Scientist: A lysine at the end of a helix stands out in this site on HigB, the toxin of a type II toxin-antitoxin system from Pseudomonadota.

The target: MTHIISYGSISAFIKKHPGSKTSLNTWYQLTSKNNFPNYNALKEIFPSADVVKNDKGVSLTVFNIHGNKYRLIAAIHYNRNKLYIREILTHDEYDKGKWKSN

The starting nanobody: QVQLQESGGGLVQAGGSLRLSCAVSGSTVSRLTMDWYRQAPGKQRELVASLNTRGRTNYADSVKGRFTITRDNAKNTVYLQMNSLKPEDTAVYYCHAMKIRSIASLDADFYWGQGTQVTVSS

Predicted starting complex, target first:
Amino acid sequence: MTHIISYGSISAFIKKHPGSKTSLNTWYQLTSKNNFPNYNALKEIFPSADVVKNDKGVSLTVFNIHGNKYRLIAAIHYNRNKLYIREILTHDEYDKGKWKSN
Amino acid sequence: QVQLQESGGGLVQAGGSLRLSCAVSGSTVSRLTMDWYRQAPGKQRELVASLNTRGRTNYADSVKGRFTITRDNAKNTVYLQMNSLKPEDTAVYYCHAMKIRSIASLDADFYWGQGTQVTVSS
């Protein structure tokens, strides 16, 4: 099972954006109950997941939440079954690109 | 509506075995992610075993090699076979189901059973 770090950021985002609750909880349940040995295994569960790079060249994985309304950005350590939630953003916040410098 | 009814709990000696059952109504069990959780007194509820709709299983490290989750589609029932039981396995065991309505929108419903007590004596 995948260990998700920073569940508190999910709770905080749901407080601010209540319409994200079902999709974020579903994302959490699917992620925590599966093992992902690699990106291809992740794509079988999350077909719309995509890999992006921040300004430091670090590979991050982006998930669509509630269709296109929200983005969850994670650092995934496939060899350790760990996933770090970096940010959860609205579509507009994601497009502004400030997440790339964090 | 999906309903879950656990059974098969009880008192068992350490090293013994027990099989829990979760009868599912309101949906075909193969369309659900089926889980077992447990909660010991004063502790948080923890995921013990999971069986997804594709038949893949995952286990907590504390139970790997001792517990097995299975599904019987004809009986619409999920089982937890618990072997080599330890006093630390004493808890209320809960059946849980997730029904995915849309993977593209990440839309789902969640269901809990009422729980069954397992007590492992030394």

Numbering is sequential along each chain. How do they meet?

Colleague: That lysine, target Lys33, forms a salt bridge with the nanobody's Asp35. CDR2 reaches the neighboring target loop and Glu44, while CDR3 lies along the helix bearing target Ser23, Thr26, Gln29 and Leu30. All structures and outcomes here are computed, with binding judged from modelled complexes rather than measured.

Scientist: What do His96→Arg, Met98→Ile, Ile103→Pro and Ser105→Asn do together in CDR3?

Colleague: They make a far poorer predicted binder. Originally, Met98 rests against target Gln29 and Leu30, the Ser105 backbone hydrogen-bonds to target Ser23, and the other two make glancing contact. The variant cannot be placed reliably, and no single edit can be blamed.

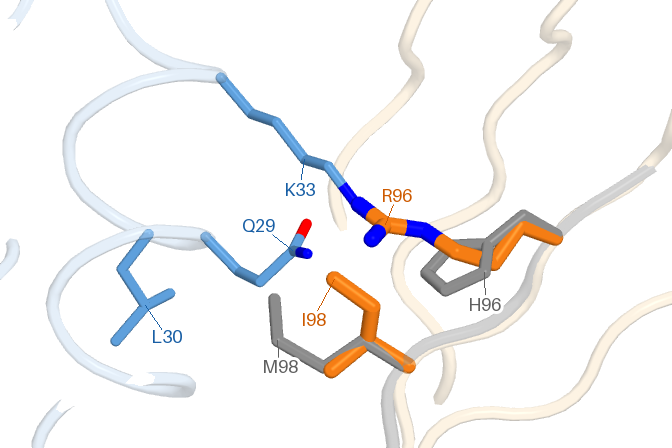
Met98→Ile and His96→Arg, laid onto the earlier pose near target Gln29, Leu30 and Lys33, with old side chains gray, new ones orange and target residues blue. Dashes in these pictures mark polar contacts in a single prediction; a bond that most other predictions lack is treated as absent in the text.

Scientist: And Ser50→Glu, Asn58→Thr and Tyr59→Leu in CDR2, with Met98→Val?

Colleague: The calculation strongly disfavors them. In the starting design, Ser50 touches target Lys33, Asn58 hydrogen-bonds to that lysine's backbone and to target Asn35, and Tyr59 grazes target Met1. Disturbing this cluster may be costly, but Met98 changes too, and there is no dependable model to inspect.

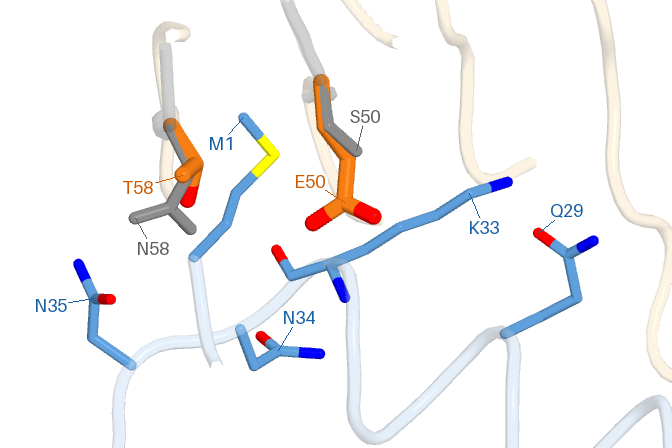
Asn58→Thr and Ser50→Glu, laid onto the earlier pose near target Met1, Lys33, Asn34 and Asn35.

Scientist: What about Asp35→Asn alone, in CDR1?

Colleague: It is a much poorer predicted binder, with no trustworthy pose. Asparagine keeps aspartate's shape but lacks the negative charge that pairs with target Lys33, which suggests that this salt bridge anchors the interface.

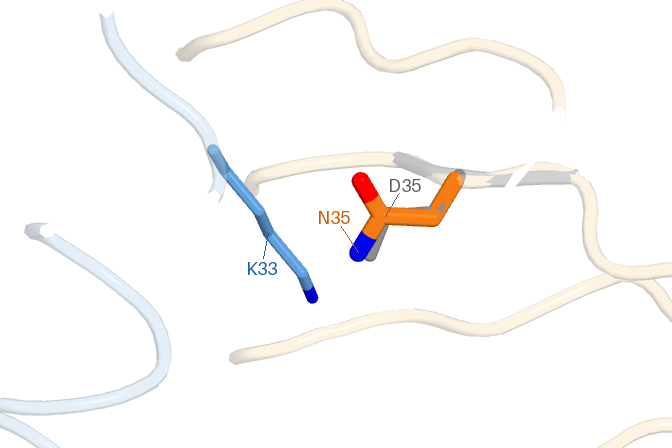
Asp35→Asn, laid onto the earlier pose beside target Lys33.

Scientist: How does Phe110→Arg fare in CDR3?

Colleague: It is disfavored. The ring lies against target Asn25 and Gln29, whereas arginine only skims Gln29. New hydrogen bonds appear elsewhere, and the salt bridge from Arg54 to target Glu44 disappears. A flat ring probably covers this helix face better than a flexible, charged chain.

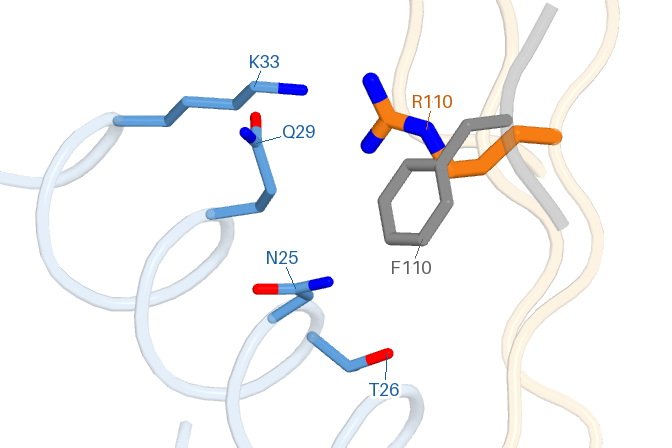
Phe110→Arg near target Asn25, Thr26, Gln29 and Lys33.

Scientist: Suppose we combine Asp35→Glu, Ser50→Gly, Asn58→His and, in CDR3, Ala108→Ile?

Colleague: That gives a far poorer predicted binder, without a credible pose. Three edits alter residues contacting target Lys33, and the fourth adds bulk against target Thr26. Glutamate keeps the charge, but this combination cannot tell us whether its extra length is tolerated.

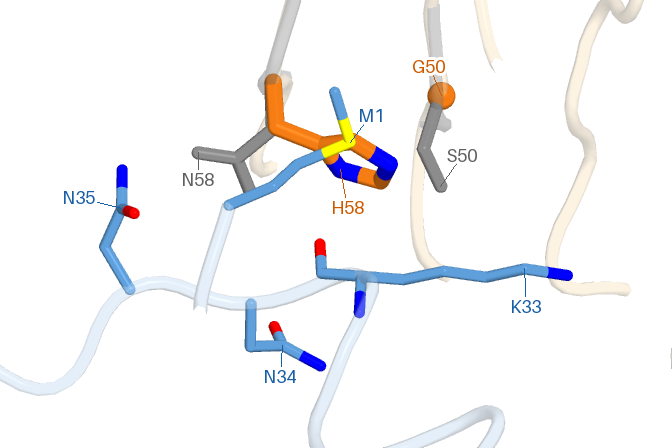
Asn58→His and Ser50→Gly, laid onto the earlier pose near target Met1, Lys33, Asn34 and Asn35.

Scientist: What happens with Arg54→Gln in CDR2?

Colleague: Predicted binding is about the same, so the starting design remains the current lead. The salt bridge to target Glu44 goes, glutamine finds no lasting partner, and Ser50 loses touch with target Lys33. Arg54's charge pair seems dispensable, unlike Asp35's.

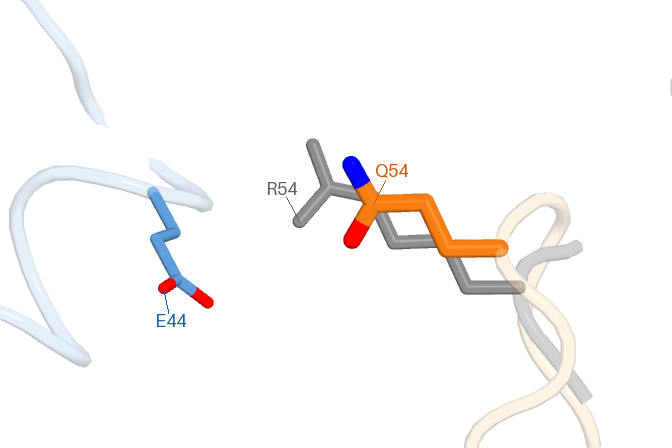
Arg54→Gln near target Glu44.

Scientist: And Ile100→Leu in CDR3?

Colleague: The calculation has no real preference. Isoleucine sits against target Leu30, while leucine only brushes it and Thr26. Either hydrophobic shape appears acceptable.

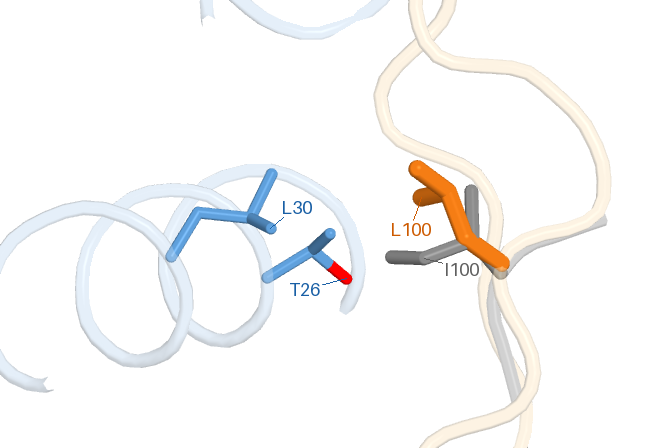
Ile100→Leu near target Thr26 and Leu30.

Scientist: What does Ser105→Leu do in that loop?

Colleague: It gives a better predicted binder and becomes the current lead. The hydrogen bond to target Ser23 survives, since it uses the nanobody's backbone. Neighboring Ala104 gains a backbone-to-backbone hydrogen bond with target Gly67, while Arg54 loses its salt bridge. Leucine may help seat the loop, though that new bond also appears with Phe110→Arg and cannot be the whole explanation.

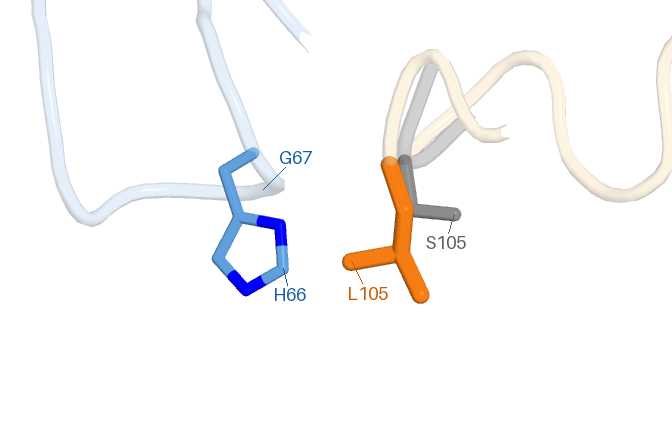
Ser105→Leu near target His66 and Gly67.

Scientist: On that lead, what about Asn52→His and Asn58→Ser in CDR2, with Ile100→Leu and Ala104→Tyr in CDR3?

Colleague: They leave predicted binding roughly level and are not kept. His52 trades a hydrogen bond to target Asn34 for contact with Ile45. Ser58 keeps the bond to the target's Lys33 backbone but drops the one to Asn35. Tyr104 adds packing against target Gly67, and Leu100 makes only light contact. Meanwhile Met98 leaves target Gln29 and Leu106 leaves target Phe46, so gains and losses may cancel.

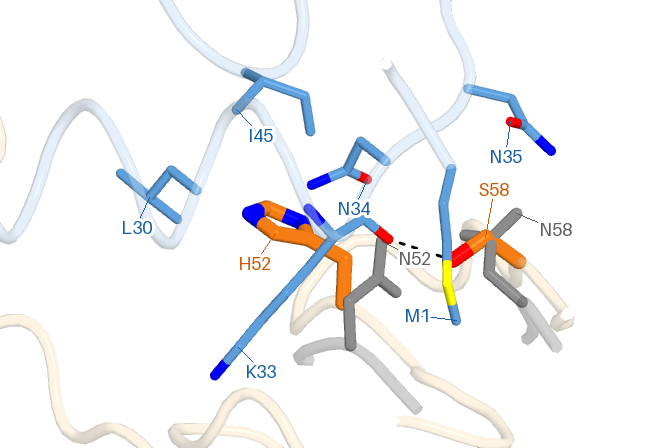
Asn58→Ser and Asn52→His near target Lys33, Asn34, Asn35 and Ile45.

Scientist: How about Met98→Leu by itself?

Colleague: It is neither favored nor disfavored. Leucine covers target Gln29 and Leu30 as methionine does, so a similarly sized nonpolar side chain seems sufficient.

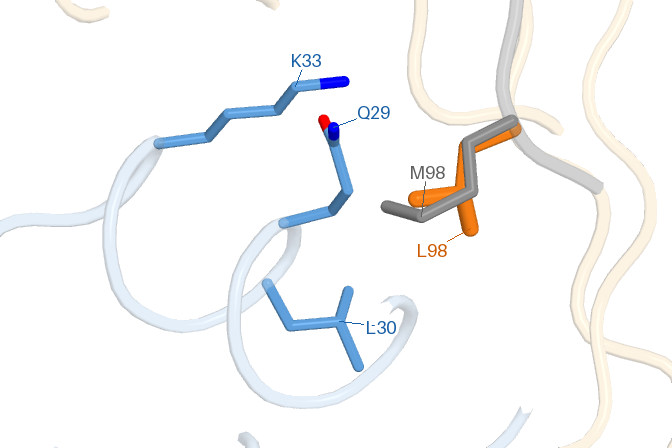
Met98→Leu near target Gln29, Leu30 and Lys33.

Scientist: And Phe110→Tyr?

Colleague: It is a comparable predicted binder, and the current lead stands. Phenylalanine here touches target Thr26 and Gln29. Tyrosine keeps the Gln29 contact and adds hydrogen bonds to Thr26, perhaps only repaying the cost of taking its hydroxyl out of water.

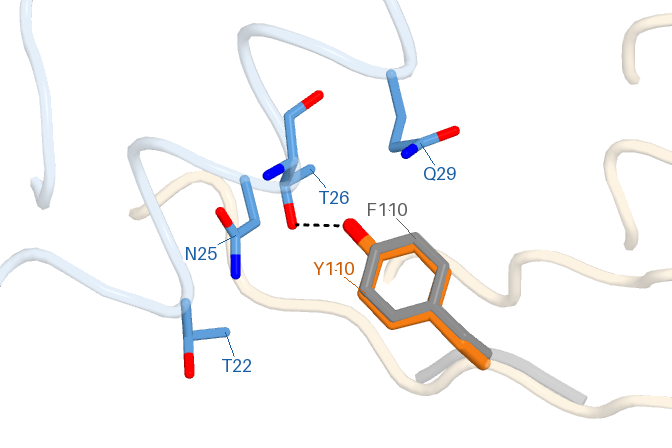
Phe110→Tyr near target Thr22, Asn25, Thr26 and Gln29.

Scientist: What comes of Leu106→Ile in CDR3?

Colleague: A poorer predicted binder. Leucine nestles among target Ser23, Thr26, Trp27, Phe46 and Ile65, with its backbone hydrogen-bonded to Thr26. Isoleucine loses that bond and the Ser23 and Ile65 contacts, although Ile103 picks up target Pro47. Branching next to the backbone probably fits this largely hydrophobic pocket less well.

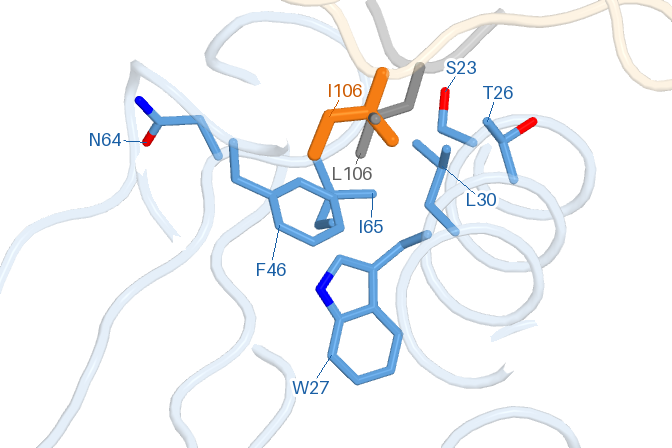
Leu106→Ile among target Ser23, Thr26, Trp27, Phe46 and Ile65.

Scientist: And nearby, Ala108→Thr?

Colleague: The calculation disfavors it. Threonine retains alanine's contact with target Thr26 and adds a hydrogen bond, so the contacts don't explain the decline. The spot may simply suit something small and nonpolar.

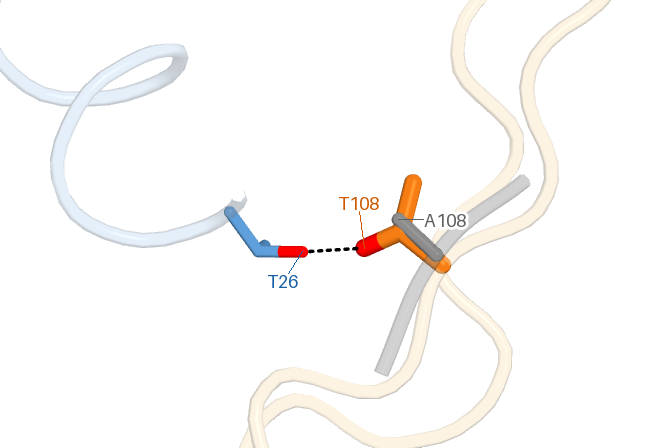
Ala108→Thr beside target Thr26.

Scientist: Back in CDR2, what about Arg54→Lys?

Colleague: Predicted binding hardly moves. In the current lead, arginine only grazes target Glu44 and Ile45, and lysine just grazes Glu44, so there is apparently little to lose.

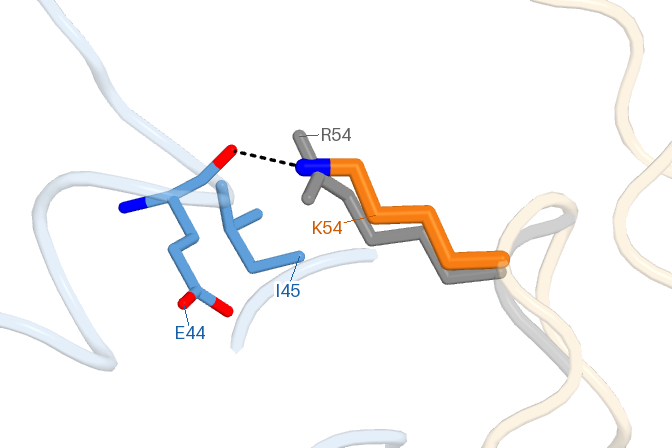
Arg54→Lys near target Glu44 and Ile45.

Scientist: How does Asn58→Ser do on its own?

Colleague: It is favored by the calculation and joins Leu105 in the current lead. Serine keeps the contact with target Met1 and the hydrogen bond to the Lys33 backbone, giving up the bond to target Asn35. The shorter side chain may fit more easily, though the contacts alone don't show why. Its benefit was presumably offset in the earlier combination.

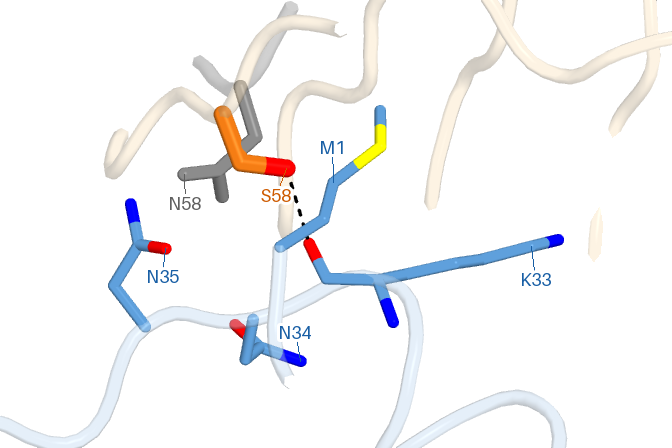
Asn58→Ser near target Met1, Lys33, Asn34 and Asn35.

Scientist: And Arg54→His, with Ser102→Asp, Ile103→Leu and Asp107→Leu in CDR3?

Colleague: Together they make a better predicted binder and are carried forward. Leu103 settles onto target Pro47, and Leu107 onto target Thr22, where their predecessors made only faint contact. His54 lies against target Glu44, as arginine did just before. Position 102 stays clear of the target, and His96 loses a hydrogen bond to target Lys33. Added nonpolar packing is a plausible cause, but no edit is isolated.

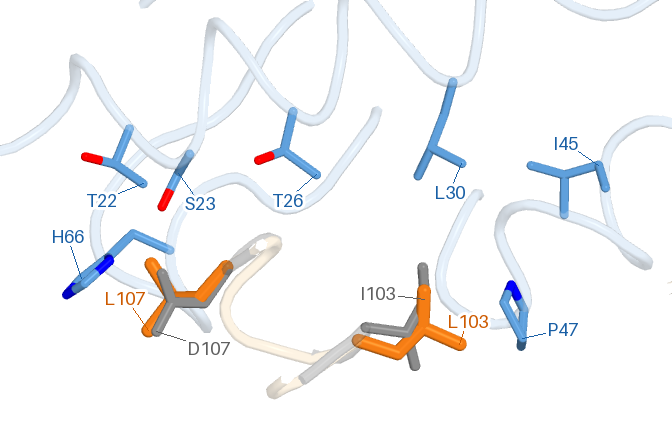
Asp107→Leu and Ile103→Leu near target Thr22, Thr26, Ile45 and Pro47.

Scientist: Which design comes out best overall?

Colleague: That one, carrying Arg54→His, Asn58→Ser, Ser102→Asp, Ile103→Leu, Ser105→Leu and Asp107→Leu. It is a far better predicted binder than the start, with a confidently modelled interface in which Arg56 forms a salt bridge to target Glu44.

Its sequence: QVQLQESGGGLVQAGGSLRLSCAVSGSTVSRLTMDWYRQAPGKQRELVASLNTHGRTSYADSVKGRFTITRDNAKNTVYLQMNSLKPEDTAVYYCHAMKIRDLALLLADFYWGQGTQVTVSS

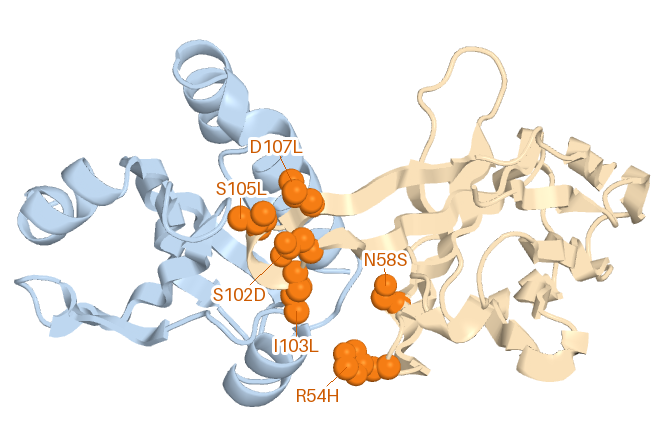
The whole final complex, with the target pale blue, the nanobody pale orange and side chains that differ from the start as orange spheres.

Scientist: So what does this target want from a binder?

Colleague: The predictions favor two anchors: aspartate at nanobody position 35 against target Lys33, and leucine at 106 in the pocket lined by target Trp27, Phe46 and Ile65. Around them, they favor serine at 58, leucine at 105, alanine at 108 and an aromatic ring at 110 over target Gln29. Positions 98 and 100 accept leucine as well as their original hydrophobic residues near target Leu30, and 54 is permissive. Leucines at 103 and 107 are supported only as part of a group.

The calculation disfavors neutralizing Asp35, putting isoleucine at 106 or threonine at 108, and replacing the ring at 110 with arginine. Extra hydrogen bonds alone do not reliably improve predicted binding here, so the advice is to preserve the charge pair at target Lys33 and the close fit of CDR3.